User: How does a small helical binder get a grip on a site that mixes charged side chains with nonpolar patches, spread over helices and loops? The target is the UPF0201 protein DRO42_00580 from a Candidatus Bathyarchaeota archaeon, and the binder has 63 residues.

Target sequence: MTRVEIAVEAVVNPTESVEKVERAVRNVLGDVDLKQHTRGNTTVLECHMNGVESLRHLREQLRRARIRGAARALLTRSTQGSTLIFGLNRQAAYAGRVSFYHSREAPLGPIKITIRGDVDAAIRYLCEQ

Starting binder: SSEGELSDEEIDLLLKFISKVSRILKITQELREKYKDDKEIAEKLDEIIKILYQILNGFWDIV

Backbone model:
Amino acid sequence: MTRVEIAVEAVVNPTESVEKVERAVRNVLGDVDLKQHTRGNTTVLECHMNGVESLRHLREQLRRARIRGAARALLTRSTQGSTLIFGLNRQAAYAGRVSFYHSREAPLGPIKITIRGDVDAAIRYLCEQ
Amino acid sequence: SSEGELSDEEIDLLLKFISKVSRILKITQELREKYKDDKEIAEKLDEIIKILYQILNGFWDIV
């Protein structure tokens, strides 16, 4: 049994619609249970999941976009020990595209995904299966 | 209202444009930090940053 814990976070900027950021998240991760709460004066969308199977929708998006090789390289270098942290571009996600968040595009922030545990299994599931 | 919906090609072009705007905004924010103690320059950079955010946020309403 693969043991991974998955946390998803999207900090909603004051100029953004919560509903549209939620749609962006669901477009790339599927029908996940998003919780909304306040951190200071900002709204945060969060979701916690277990098991690589919860990444099924993202796996299909990476496959269809034909970027699994690049994704594997990026995810591998984004791993420290048993923790993998990466981001997806939220505006691309809203348009139904999967694209990794890069620091050059920091202004609106990512859909942040943190995977803890057997991260090698999660990378294989996303990029090779 | 299905009239005026963007094609896949139009969406791809818009995403490329938004990527360039995001890059410019990032560079402008770095300059804003560098010149934070120069009130005249910082104010001009704040105006540019505001415009760039308006462009980025307009994406949400187009798509």

Reply: It has to cover nonpolar surface without stranding charges away from water or forcing in more bulk than fits. All structures and outcomes here are computed, and no experiment backs them.

At the start, the binder's first helix runs from the target's R97 to its loop around E105 and P107. The second helix reaches the target's K20, Q91 and Y94.

User: With that design as the baseline, what does I18V in the first helix do?

Reply: It is expected to hurt. Isoleucine and valine both only graze the target's Q91. Elsewhere, binder I11 gains contact with target R97, while binder W60 loses its hydrogen bond to target E16. These shifts don't clearly explain the result.

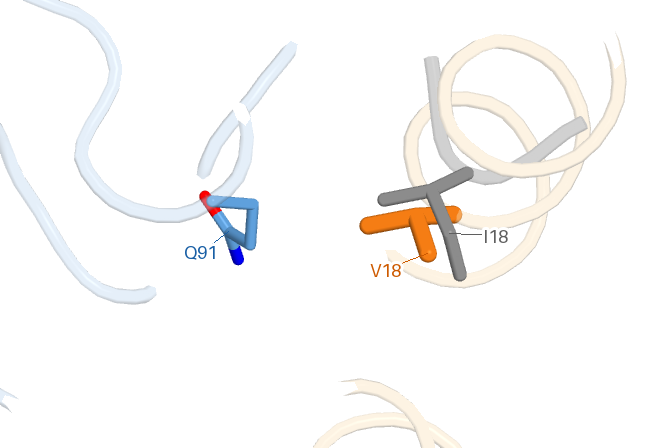
I18V beside target Q91, with the old side chain gray, the new one orange and target residues blue. Each close-up shows one of several predicted models, with close polar atoms joined by dashes; some don't hold up in repeat predictions, and the text doesn't count them.

User: What about L25K, further along that helix?

Reply: That is expected to hurt badly. Leucine rests against the target's P107, whereas the lysine mutant has no reliably predicted placement on the target. A proline ring offers nothing to offset a charge, which may be why lysine fits poorly.

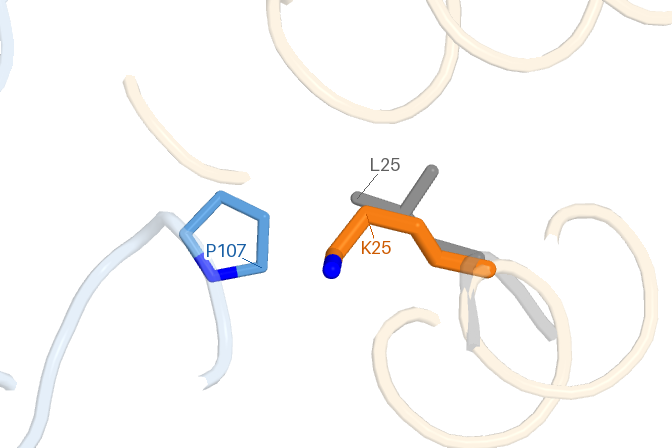
L25K with target P107.

User: And S22G?

Reply: This substitution is expected to help, and it becomes the baseline. Serine sits against the target's E105. Glycine only brushes R104, E105 and P107 in that loop, and binder K26 now reaches P107. Removing the side chain plausibly lets the loop settle against the helix.

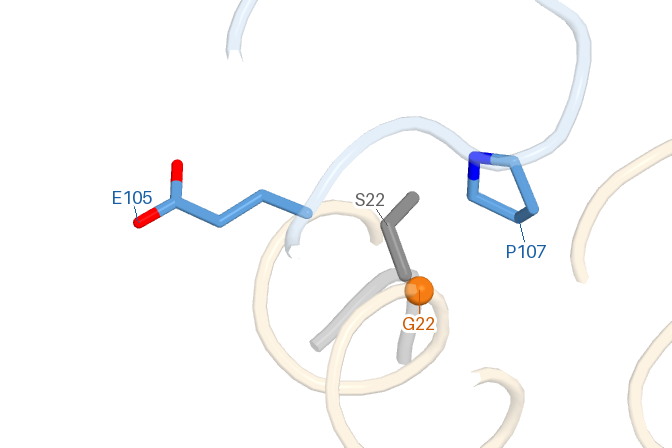
S22G with target E105 and P107.

User: How does N57Q/V63Y, near the C-terminus, fare?

Reply: The pair is expected to hurt severely. In the baseline, N57 hydrogen-bonds to target T15, and V63 lies against target Y94 and A95. The mutant cannot be placed with confidence. Both side chains grow, so either might overfill its spot, but their effects can't be separated.

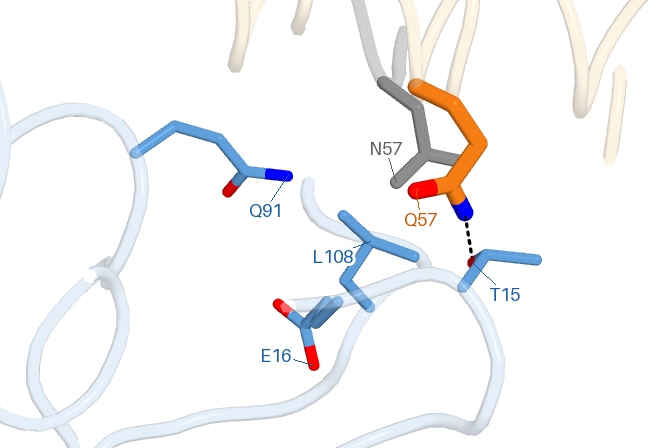
N57Q with target T15, E16, Q91 and L108.

User: What happens with D8T/Y53R, one substitution in each helix?

Reply: Expect it to hurt a great deal. Binder D8 has a salt bridge and a backbone hydrogen bond with target R97, and binder Y53 leans on target L108. No dependable complex emerges for the mutant. Threonine cannot form the salt bridge, and arginine brings charge toward a leucine, so either could be responsible.

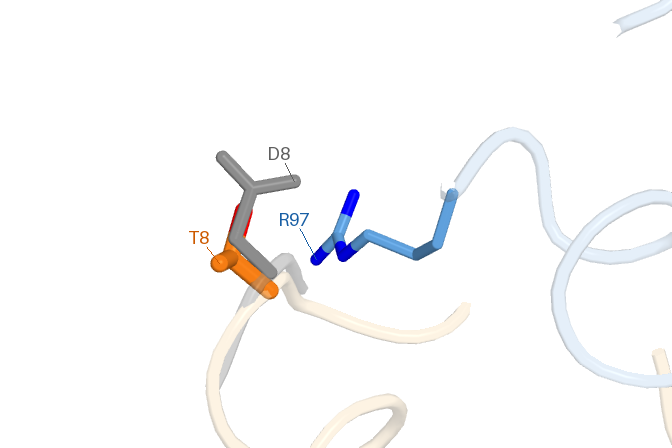
D8T with target R97.

User: Suppose the second helix carries W60F.

Reply: That is expected to hurt sharply. Tryptophan nestles among the target's E16, K20, V21, R90, Q91 and Y94, with a backbone hydrogen bond to K20. Phenylalanine keeps K20, Q91 and Y94 and picks up L108, but loses E16, V21 and R90, and the backbone hydrogen bond moves to Y94. The smaller ring apparently cannot fill the same pocket.

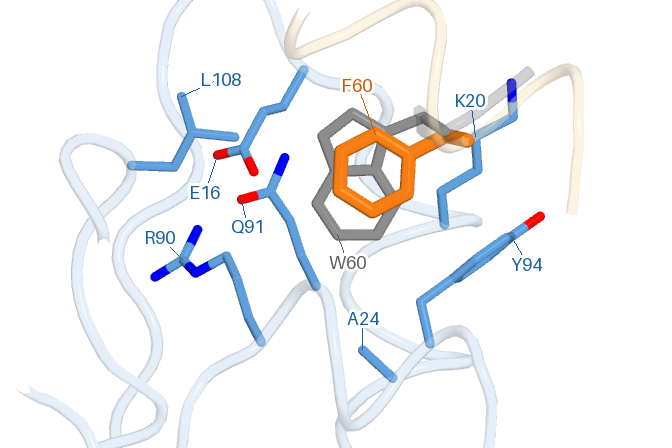
W60F with target E16, K20, R90, Q91, Y94 and L108.

User: And W60E?

Reply: Glutamate is also expected to hurt heavily. Of the tryptophan's partners it keeps only the target's K20 and Y94, and it puts negative charge near target E16. Contacts shift along the first helix too, with binder L25 leaving target P107. Repulsion may contribute, but lost bulk is the explanation that also covers phenylalanine.

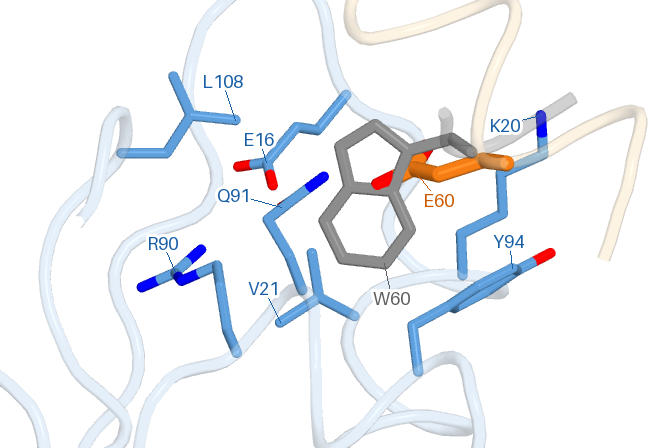
W60E with target E16, K20, V21, R90, Q91 and Y94.

User: What does L25T do?

Reply: It is expected to help, so it joins S22G in the baseline. Threonine keeps leucine's contact with the target's P107, and binder Y53 now touches that proline too. Taken with the lysine result, this suggests that a compact, uncharged side chain suits the spot, perhaps by leaving room for the tyrosine.

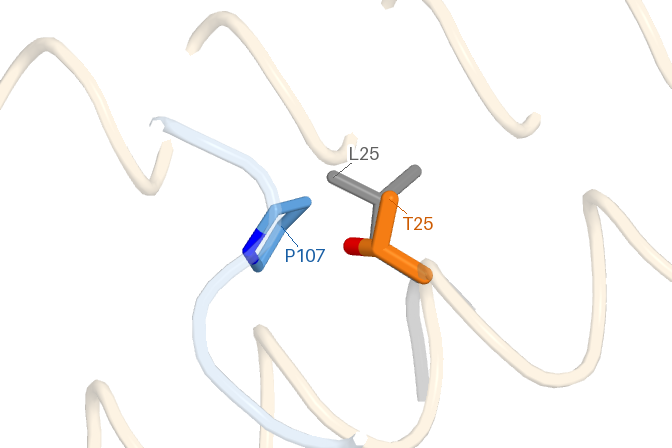
L25T with target P107.

User: How about G22V?

Reply: Valine is expected to hurt greatly. Glycine lies lightly against the target's R104, E105 and P107, while the mutant yields no trustworthy binding arrangement. Glycine beats serine and valine falls far behind glycine, so the likely cause is a lack of space under the loop.

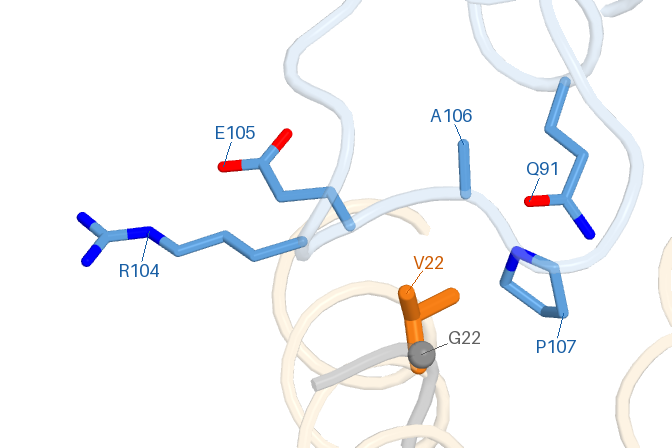
G22V with target Q91, R104, E105, A106 and P107.

User: What comes of I18V/W60P?

Reply: Together they are expected to hurt badly. Binder V18 makes firmer contact with target Q91 than isoleucine does. Proline, however, keeps only target K20 and Y94 from the tryptophan's pocket, loses the hydrogen bond to target E16, and makes a backbone hydrogen bond with target R23. It also tends to disrupt helices. The other position 60 mutants make proline the main suspect, though I18V is unfavorable alone as well.

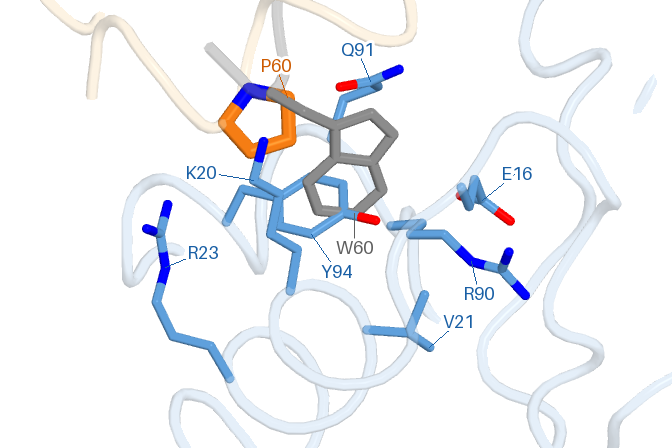
W60P with target E16, K20, V21, R23, R90, Q91 and Y94.

User: And I18L/K26I?

Reply: Little difference is expected, and the baseline stays. Leucine skims the target's Q91 and E105 just as isoleucine does. Binder I26 keeps the lysine's contacts with target R104 and P107, which suggests that these rely more on hydrocarbon than on charge.

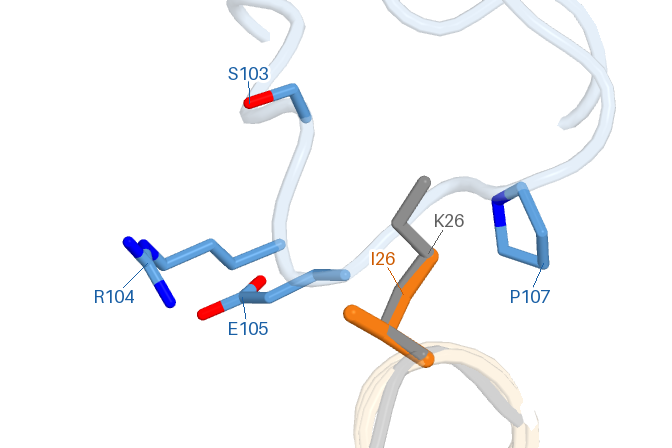
K26I with target S103, R104, E105 and P107.

User: What is the outlook for F59L, in the second helix?

Reply: It is expected to hurt a lot. Phenylalanine presses against the target's Q91, which leucine hardly reaches, and the neighboring binder W60 loses its backbone hydrogen bond to target K20. New contacts along the first helix don't compensate. The ring may both cover Q91 and steady the tryptophan.

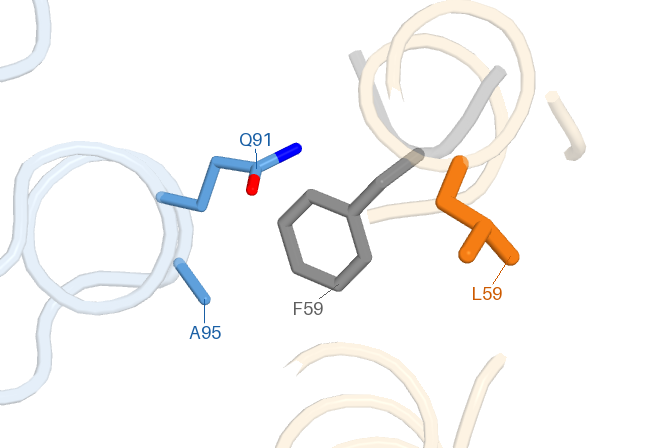
F59L with target Q91 and A95.

User: What about L15I/S19K, a turn apart in the first helix?

Reply: This pair is expected to help, and both carry forward. Binder I15 keeps leucine's contacts with target A92 and R97 and adds A95. At position 19, serine's hydrogen bond to target E105 gives way to a lysine that lies along E105 and hydrogen-bonds to target S99. Better nonpolar fit and longer reach are both plausible reasons, and neither substitution can take sole credit.

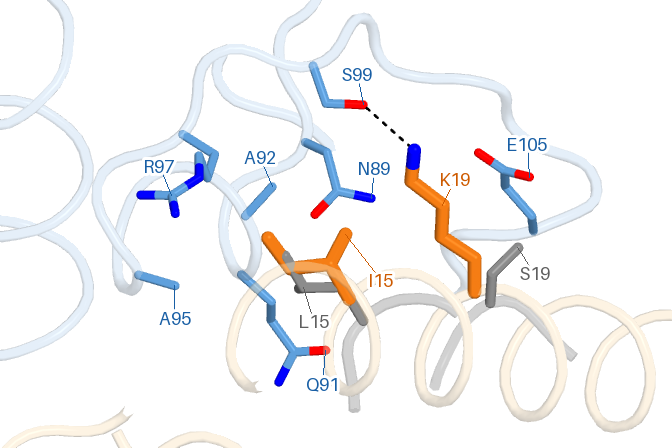
L15I/S19K with target A92, A95, R97, S99 and E105.

User: What if the charge is then reversed, with K19E?

Reply: The reversal is expected to hurt. Glutamate still hydrogen-bonds to the target's S99 but loses contact with E105. That hydrogen bond is evidently not enough, and a positive side chain probably makes a better neighbor for the acidic E105.

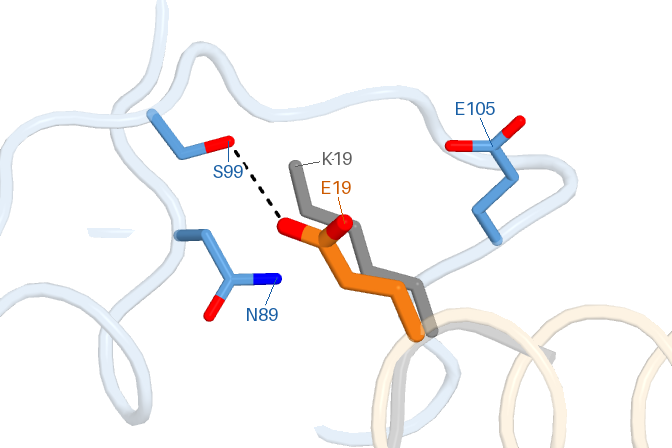
K19E with target N89, S99 and E105.

User: How does K19L/R23W compare?

Reply: It too is expected to hurt. Both new side chains still touch the target's E105, but leucine cannot hydrogen-bond to target S99. Tryptophan removes the like-charge approach of binder R23 to target R104, without a net gain. Losing both positive charges beside E105 may matter, although the pair doesn't reveal which substitution costs more.

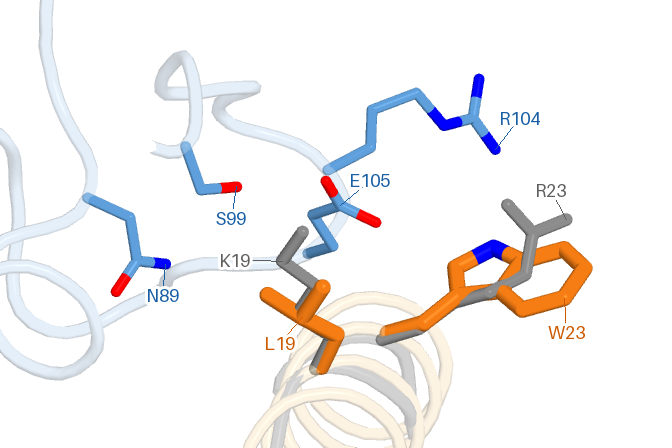
K19L/R23W with target N89, S99, R104 and E105.

User: And K26R?

Reply: It is expected to be roughly neutral and is not kept. Arginine preserves the contacts with target R104 and P107 and adds a hydrogen bond to the backbone of target S103. An exposed bond like this may merely replace one to water.

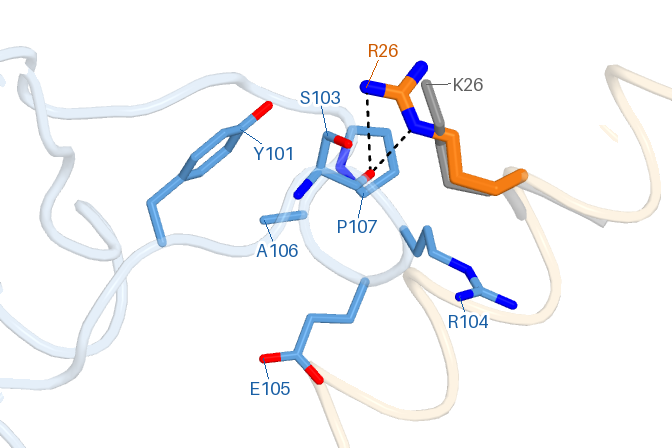
K26R with target S103, R104, E105 and P107.

User: What does K19S/L56N do?

Reply: The combination is expected to hurt severely. Serine touches the target's E105 but loses the hydrogen bond to S99. Binder N56 keeps the backbone hydrogen bond to target Q91 and adds another, yet trades leucine's contact with target P107 for one with L108. Since earlier baselines tolerate S19, I suspect the lost nonpolar cover on P107, though L56N is not tested alone.

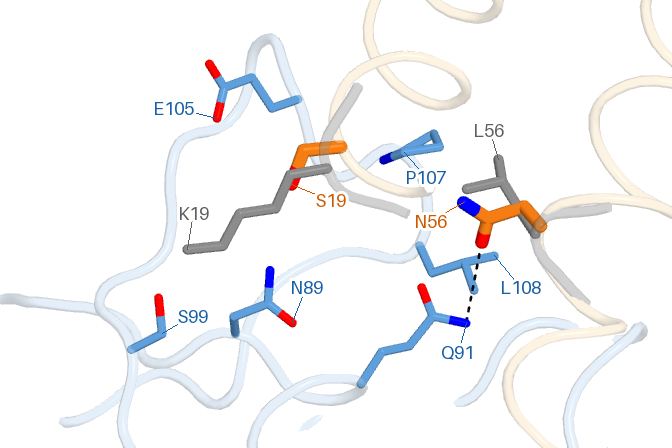
K19S/L56N with target S99, E105, Q91, P107 and L108.

User: What about K16E, in the first helix?

Reply: No real change is expected, and the baseline stands. Neither lysine nor glutamate at this binder position makes lasting contact with the target, which probably explains why the charge matters so little.

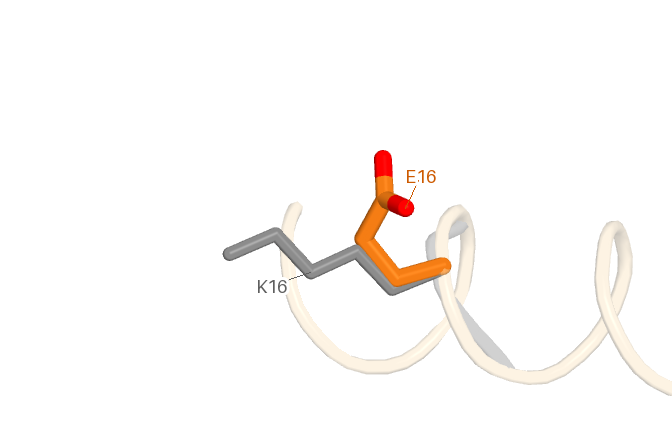
K16E, with no target residue close enough to be drawn.

User: Which design comes out best overall?

Reply: The one carrying L15I/S19K/S22G/L25T. Its modelled interface is confident, and it is expected to be far better than the start.

Final binder: SSEGELSDEEIDLLIKFIKKVGRITKITQELREKYKDDKEIAEKLDEIIKILYQILNGFWDIV

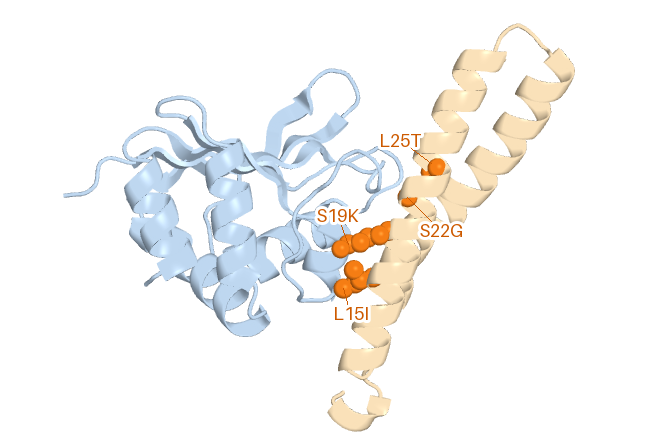
The whole final complex, with the target pale blue, the binder pale orange and side chains that differ from the start as orange spheres.

User: So what does this target want from a binder?

Reply: The predictions favor large aromatics on the binder's second helix: W60 in the pocket between the target's K20, V21, R90 and Y94, and F59 against Q91. Along the target's R104 to P107 loop, they favor a close fit, with glycine at binder position 22 and a compact, uncharged threonine at 25. They also favor the pairing of I15, against the target's A92 and A95, with K19, beside its S99 and E105.

The best design keeps acidic D8 and D12 facing target R97, Y53 and L56 over target P107, N57 bonded to target T15, D61 paired with target K20, and V63 against target Y94. These have weaker support, since they are changed only in pairs or not at all. Binder positions 16 and 26 appear more forgiving.

The predictions argue against shrinking the aromatics at binder positions 59 and 60, adding bulk at 22, and placing valine at 18, lysine at 25 or glutamate at 19. An extra hydrogen bond, by itself, is no sign of a better design.